# A Nanobody Against an Enterobacterales DUF4754 Protein

The target is a DUF4754 domain-containing protein from Enterobacterales, and the binder is a nanobody (VHH). Every structure and binding effect described here is computed, and none has been measured.

Target sequence: MSTLFIEAFNALLQRYHFAVSGGFTREEQARFTLQKGLESAVVVAYSCEDTDSAVELQKHVKELIDGNAIPQPI

Starting nanobody: EVKLVESGGGLVQPGGSLRLSCAASGFTISDYYFGWYRQTPGKQRDLVADINTRGIAGYGDSVKGRFTISRDNTKNTVYLQMNSLKPEDTAVYYCAALDSRDFSKVYWGQGTQVTVSS

Predicted structure:
Amino acid sequence: MSTLFIEAFNALLQRYHFAVSGGFTREEQARFTLQKGLESAVVVAYSCEDTDSAVELQKHVKELIDGNAIPQPI
Amino acid sequence: EVKLVESGGGLVQPGGSLRLSCAASGFTISDYYFGWYRQTPGKQRDLVADINTRGIAGYGDSVKGRFTISRDNTKNTVYLQMNSLKPEDTAVYYCAALDSRDFSKVYWGQGTQVTVSS
Repeated sequence: MSTLFIEAFNALLQRYHFAVSGGFTREEQARFTLQKGLESAVVVAYSCEDTDSAVELQKHVKELIDGNAIPQPI
Repeated sequence: EVKLVESGGGLVQPGGSLRLSCAASGFTISDYYFGWYRQTPGKQRDLVADINTRGIAGYGDSVKGRFTISRDNTKNTVYLQMNSLKPEDTAVYYCAALDSRDFSKVYWGQGTQVTVSS
């Protein structure tokens, strides 16, 4: 992934971790918010013609939809 | 011992301003993400603002254009400038920090009370 999308990805993960750690958001809600943020990043990546970043982000979206573990930061 | 201490809260009239500080000790903030969250009694904490290691900030919708998060790595401190304060901004404000290299632990401060009342 390009640097712009790596930073966006890690920022979304940071927000997930703040939400869950604070106990103010159920993990399921935090996961859904993360999914929606990544979906928006996929759209932006395609709009920038950064297909490689878009494809990588979409894999993470699918993992979240499938209920798999939260990805690690890059 | 890692510690975050919020300060700068208080009572202010609507339309007023306050500046909150989050002083970090036990680590240097340069590689940490920071966030400000707020909580009213009986409710969950809401995102106010966050800032990455390069100073790129994000804001909750209700505070965009009124609040500014910033960091000063030389003073090991993160700030929240709050302008045009409204009664609905009344809350306890919490600072949070996360190592950008290790997402296993989030650190929280004790909170500082902000009260906006005529």

Residues are numbered sequentially along each chain, without an antibody numbering scheme.

The starting design sits along a target helix, gathering Y37, A96, L98, V106 and W108 around the target's F18. At one end of the site, framework residues Y37, R45 and W108 meet target F24, whose backbone hydrogen-bonds to binder Q44. In CDR3, F103 lies against target L13, Q14, H17 and P73.

The remainder is more polar. Binder Y33 in CDR1 rests on target Q14, and framework L47 on target R15. In CDR2, D50 hydrogen-bonds to target Q14 and forms a salt bridge with target R15, while R54 pairs with target E7.

Each mutant carries substitutions in the nanobody and is compared with the parent sequence, meaning the best design up to that point.

## F103->I

F103->I is predicted to bind far more loosely than the parent sequence. The phenylalanine spans target L13, Q14, H17 and P73, and the mutant cannot be reliably placed without it. A shorter, branched side chain probably cannot cover the same surface as a flat ring.

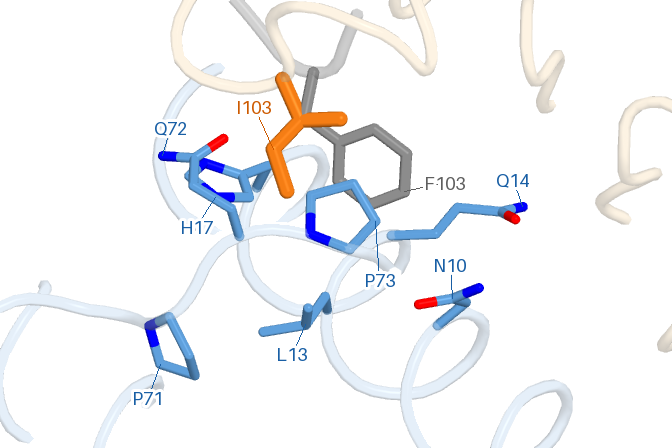
F103->I beside target L13, Q14, H17 and P73, with the old side chain in gray, the new one in orange and target residues in blue. Each close-up shows one of several predicted models, with close polar atoms joined by dashes; the text counts only contacts that most of the models share.

## R54->Y, I56->S, K105->T and V106->L

If R54->Y, I56->S, K105->T and V106->L are introduced, binding is expected to weaken greatly. The mutant loses the charge that pairs with target E7 and enlarges a valine fitted against target H17, F18 and S21. Binder I56 and K105 have no persistent contacts to lose. No dependable structure emerges, and the individual effects cannot be separated.

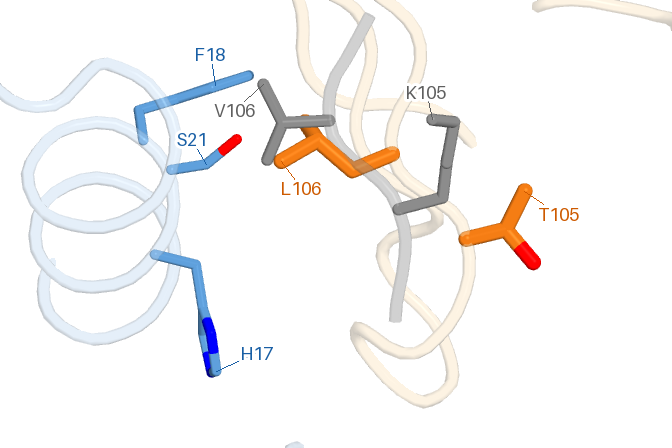
V106->L and K105->T with target H17, F18 and S21.

## L98->I

For the L98->I mutant, predicted affinity rises. Isoleucine keeps the leucine's contacts with target Q14 and F18 and also reaches target H17, which binder V106 gives up. Branching closer to the backbone may suit this part of the helix surface. The mutant becomes the parent sequence.

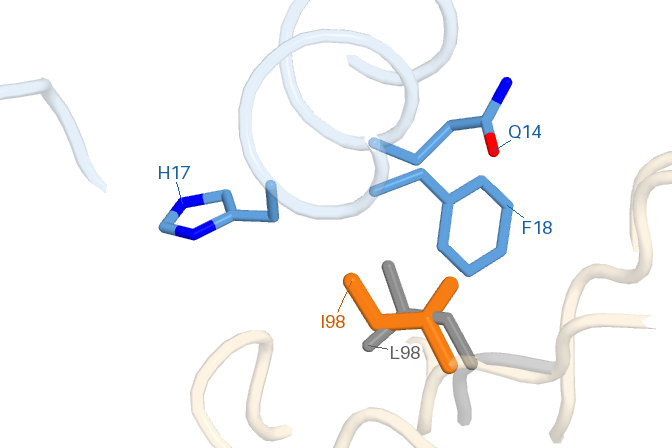
L98->I with target Q14, H17 and F18.

## Y33->S, I56->N, I98->L and S100->V

The combination of Y33->S, I56->N, I98->L and S100->V is modelled as much looser than the parent sequence. Serine hydrogen-bonds to target Q14 but lacks the tyrosine's packing on target N10 and Q14, and binder D50 loses its own hydrogen bond to that glutamine. Leucine relinquishes target H17, while positions 56 and 100 stay peripheral. The new bond apparently cannot offset these losses.

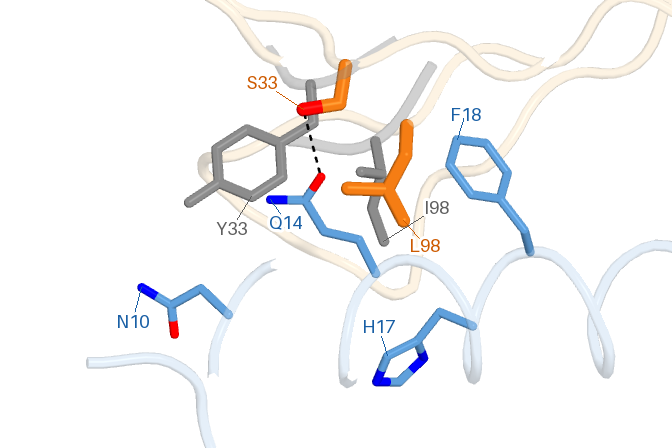
I98->L and Y33->S with target N10, Q14, H17 and F18.

## F103->H

If F103->H is introduced, computed binding weakens sharply. Histidine meets the same target residues as phenylalanine. Elsewhere, binder V106 regains target H17, but L47 leaves target R15 and I98 leaves target Q14. The smaller, more polar ring may fill this site less well.

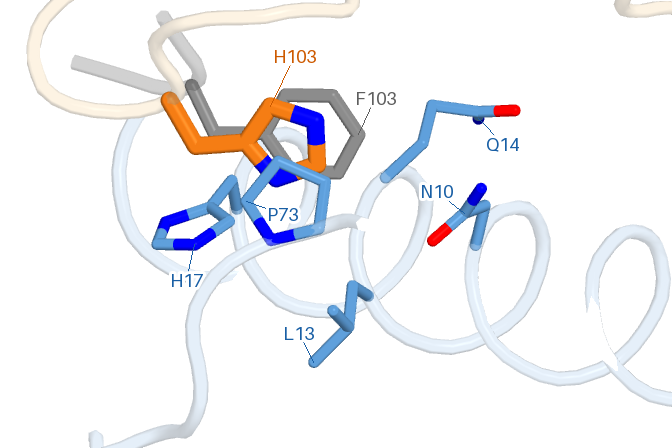
F103->H with target N10, L13, Q14, H17 and P73.

## A57->S

For the A57->S mutant, predicted affinity stays about level. Neither side chain at this CDR2 position holds a lasting contact with the target, which probably explains why the hydroxyl matters so little. The parent sequence keeps alanine.

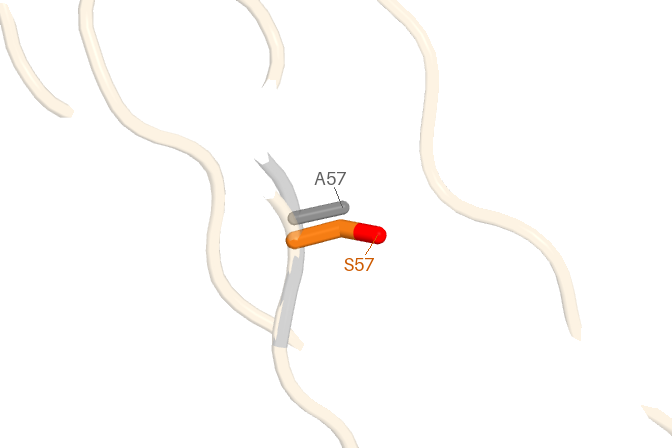
A57->S, with no target residue near enough to be drawn.

## Y33->D, I56->N, G58->Y and A96->F

Together, Y33->D, I56->N, G58->Y and A96->F are predicted to loosen binding greatly, and the mutant has no reliable placement. Aspartate removes a ring from target N10 and Q14 and may be repelled by target E7, while phenylalanine could crowd target F18. The original residues at 56 and 58 only graze the target. No single substitution can be held responsible.

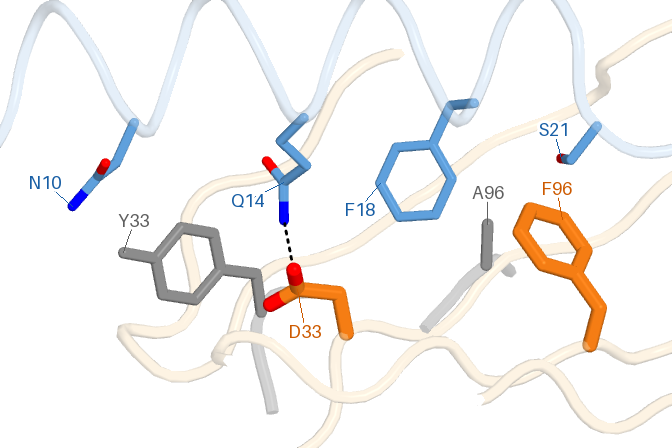
Y33->D and A96->F with target N10, Q14, F18 and S21.

## F103->Y

If F103->Y is introduced alone, binding is expected to become much weaker. Tyrosine preserves the packing on target L13, Q14, H17 and P73 and adds a hydrogen bond to the backbone of target N10. The contacts do not explain the loss, although removing water from a hydroxyl can cost more than its new bond repays.

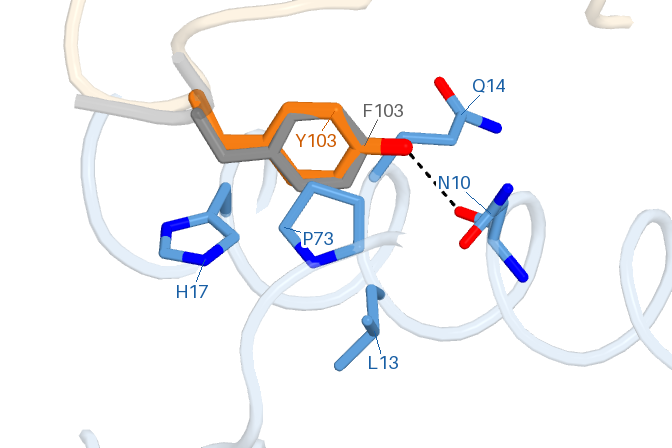
F103->Y with target N10, L13, Q14, H17 and P73.

## D31->S, F34->M, I98->L and F103->Y

For the mutant with D31->S, F34->M, I98->L and F103->Y, predicted affinity falls steeply, and its position on the target is uncertain. In the parent sequence, D31 has no regular partner and F34 only brushes target F18. The other substitutions are likelier causes, since single changes already favor I98 over leucine and F103 over tyrosine in this background.

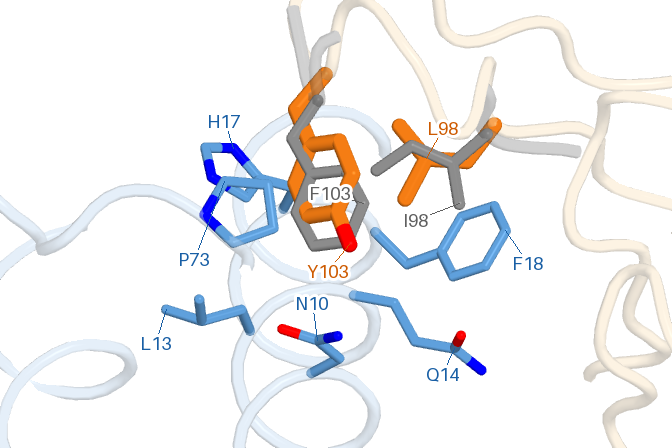
F103->Y and I98->L with target L13, Q14, H17, F18 and P73.

## A96->F

A96->F by itself is modelled as far looser than the parent sequence. The alanine's methyl group lies directly against target F18, so a phenyl ring probably has no room. No trustworthy complex is available to confirm a clash.

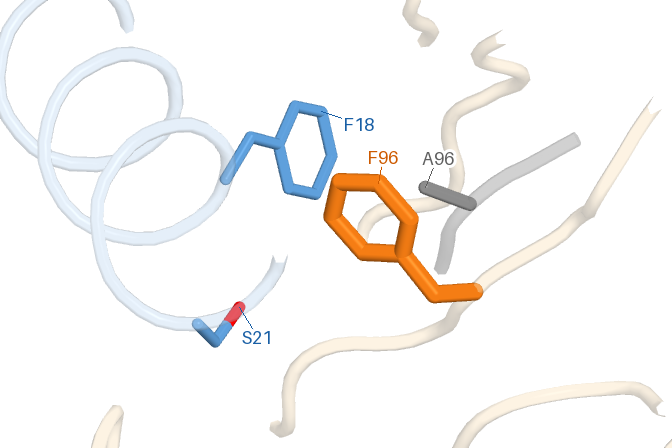
A96->F with target F18 and S21.

## D50->Q, I56->K, A96->H and I98->W

If D50->Q, I56->K, A96->H and I98->W are introduced, predicted binding weakens severely, leaving no well-defined complex. Glutamine cannot keep the salt bridge to target R15, and bulky rings replace both A96 and I98 beside target F18. Lost charge pairing and crowding are both plausible, and a lysine at the rim near target E7 does not make up the difference.

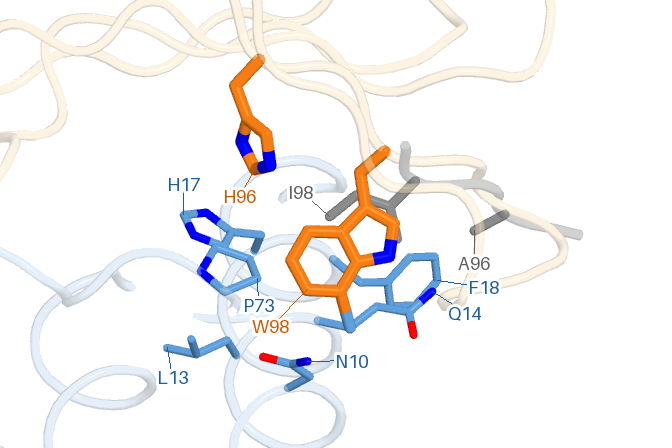
I98->W and A96->H with target L13, Q14, H17 and F18.

## Y33->R, G58->Y, D99->N and F103->Y

For the mutant with Y33->R, G58->Y, D99->N and F103->Y, predicted affinity rises greatly. Arginine retains the packing on target N10 and Q14, and its charged tip allows more: the residue now forms a salt bridge with target E7 and a hydrogen bond with target Q14. Binder R54 loses its salt bridge to target E7, while binder N52 packs against that glutamate and hydrogen-bonds to it.

Binder Y58 lies against target R15, which glycine hardly reached and binder L47 now leaves, and D50 gains packing on target Q14. Binder Y103 keeps the ring's contacts, hydrogen-bonds to the backbone of target N10 and uses its own backbone to bond with target H17. Position 99 still has no steady contact.

Because F103->Y alone is unfavorable, the gain seems to depend on its companions, though none is isolated. All four are carried into the new parent sequence.

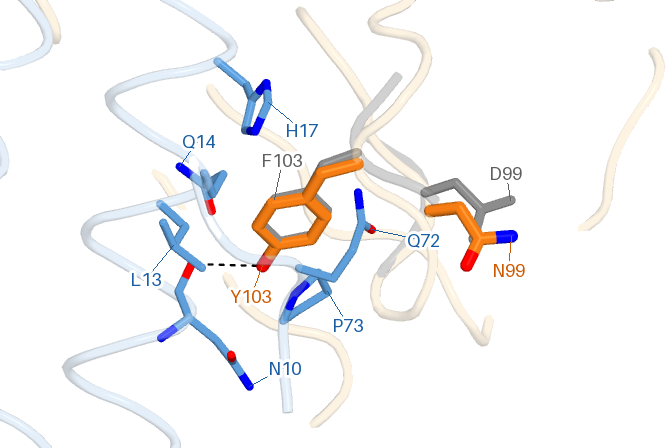
F103->Y and D99->N with target N10, L13, Q14, H17 and P73.

## N52->S

N52->S is predicted to be about indistinguishable from the parent sequence. The shorter serine gives up the hydrogen bond and packing with target E7, while binder I56 comes into contact with that residue, perhaps compensating. Asparagine is retained, although its bond appears dispensable.

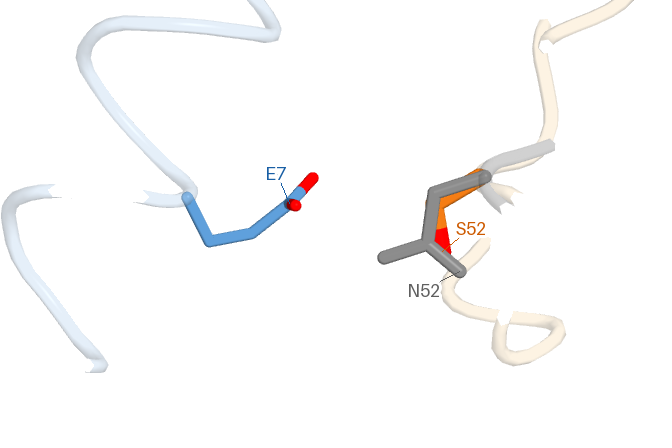
N52->S with target E7.

## R33->Y, Y58->G, I98->L and Y103->F

If R33->Y, Y58->G, I98->L and Y103->F are introduced, computed binding weakens greatly. Target E7 recovers its salt bridge with binder R54 but loses R33 and N52. Target R15 loses its tyrosine partner, and the hydrogen bonds at position 103 disappear. This mutant is the starting design plus D99->N, so that substitution alone is unlikely to explain the earlier gain.

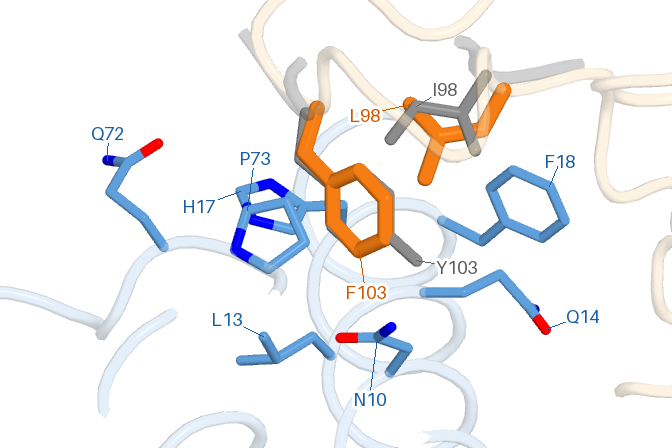
Y103->F and I98->L with target N10, L13, Q14, H17, F18 and P73.

## R33->K, N52->D, R101->P and Y103->V

For the mutant with R33->K, N52->D, R101->P and Y103->V, modelled affinity drops sharply. The nanobody sits differently: K33 meets target F18 and F24, D52 has no steady partner, and P101 and V103 merely skim target T25 and R15, respectively. Losing the ring at 103 and placing an acid near target E7 may both unsettle the original arrangement.

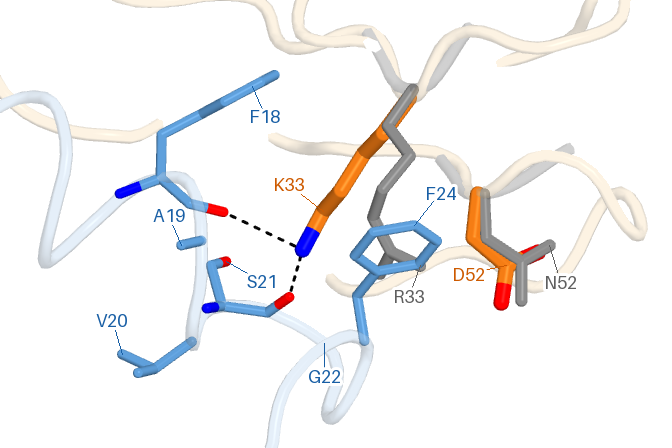
R33->K and N52->D near target F18, S21 and F24, with the old binder superimposed on the new pose.

## G35->F, A96->F, R101->W and Y103->S

The set G35->F, A96->F, R101->W and Y103->S is predicted to bind far more loosely. The nanobody moves to another surface, with W101 on target Q58 and K62, and S103 on target Q35 and I65. Neither new phenylalanine finds a lasting contact. Added bulk near target F18 and the missing ring at 103 plausibly disfavor the original site.

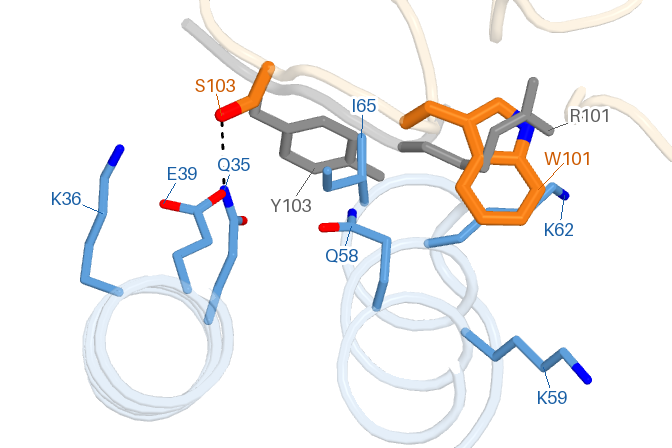
Y103->S and R101->W near target Q35, Q58, K62 and I65, with the old binder superimposed on the new pose.

## R33->Y, I56->T, I98->L and V106->S

If R33->Y, I56->T, I98->L and V106->S are introduced, binding is expected to weaken greatly. Tyrosine cannot supply the arginine's salt bridge to target E7, and the changes at 98 and 106 alter the nonpolar cover over target H17 and F18. Binder I56 has no steady contact to lose. With no reliable model of the complex, the cause remains uncertain.

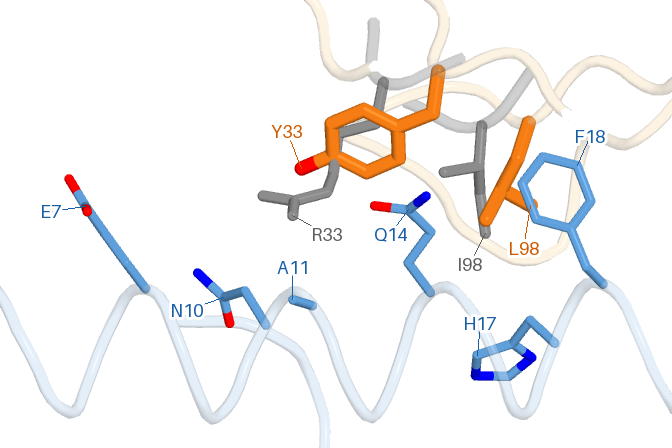
R33->Y and I98->L with target E7, N10, Q14, H17 and F18.

## D50->Q, Y58->E, Y103->N and V106->L

For the mutant with D50->Q, Y58->E, Y103->N and V106->L, predicted affinity falls far below that of the parent sequence, and no clear binding arrangement emerges. Both partners of target R15 are replaced, the ring at 103 is removed, and a larger side chain faces target H17, F18 and S21. Glutamate at 58 could in principle pair with target R15, but it does not rescue this combination.

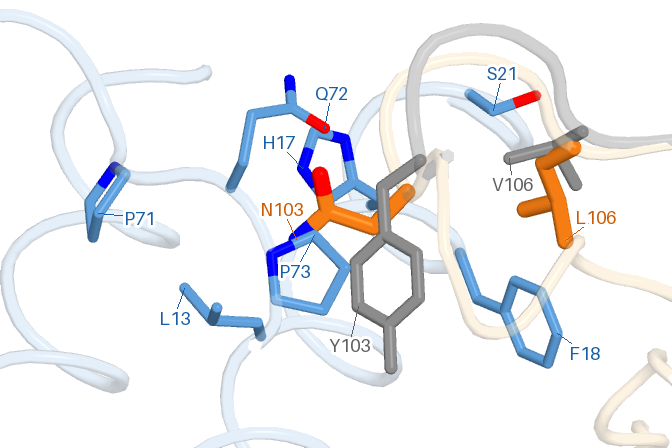
Y103->N and V106->L near target L13, H17, F18, S21 and P73, with the mutant superimposed on the earlier design's pose.

## The resulting design and what the target favors

The best design overall carries Y33->R, G58->Y, L98->I, D99->N and F103->Y. It is predicted to bind far better than the starting nanobody, through a confidently modelled interface.

Final nanobody: EVKLVESGGGLVQPGGSLRLSCAASGFTISDYRFGWYRQTPGKQRDLVADINTRGIAYYGDSVKGRFTISRDNTKNTVYLQMNSLKPEDTAVYYCAAINSRDYSKVYWGQGTQVTVSS

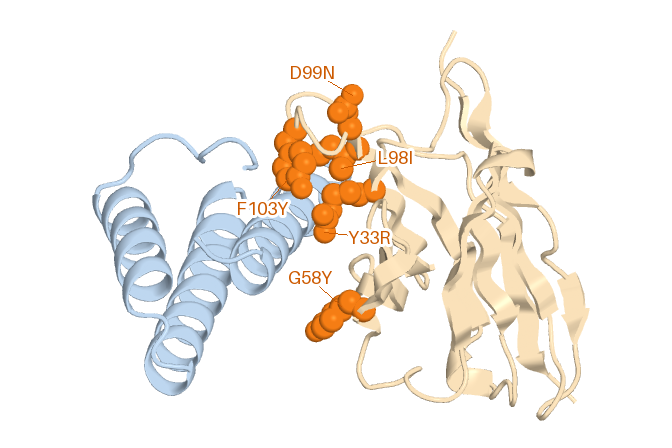
The whole final complex, with the target in pale blue, the binder in pale orange and side chains that differ from the start as orange spheres.

The predictions favor a close, largely nonpolar fit around target H17, F18 and F24. Binder Y37 and W108, with Q44 and R45 beside them, provide the framework contacts, though none is tested by substitution. CDR3 completes the fit with a small alanine at 96, isoleucine in preference to leucine at 98, and valine at 106, which is varied only in combinations.

At the polar end, they favor complementary charges and packing: binder R33 for target E7 and Q14, D50 for target Q14 and R15, and Y58 against target R15. This support also comes from grouped substitutions. Binder positions 52 and 57 each tolerate serine.

Position 103 appears to need a large aromatic ring across target L13, Q14, H17 and P73. Phenylalanine is preferred in the earlier background, and tyrosine succeeds only alongside binder R33, Y58 and N99, so that set is best kept together. The predictions argue against smaller side chains at 103, against bulk at 96, and against assuming that an added hydrogen bond will by itself improve binding.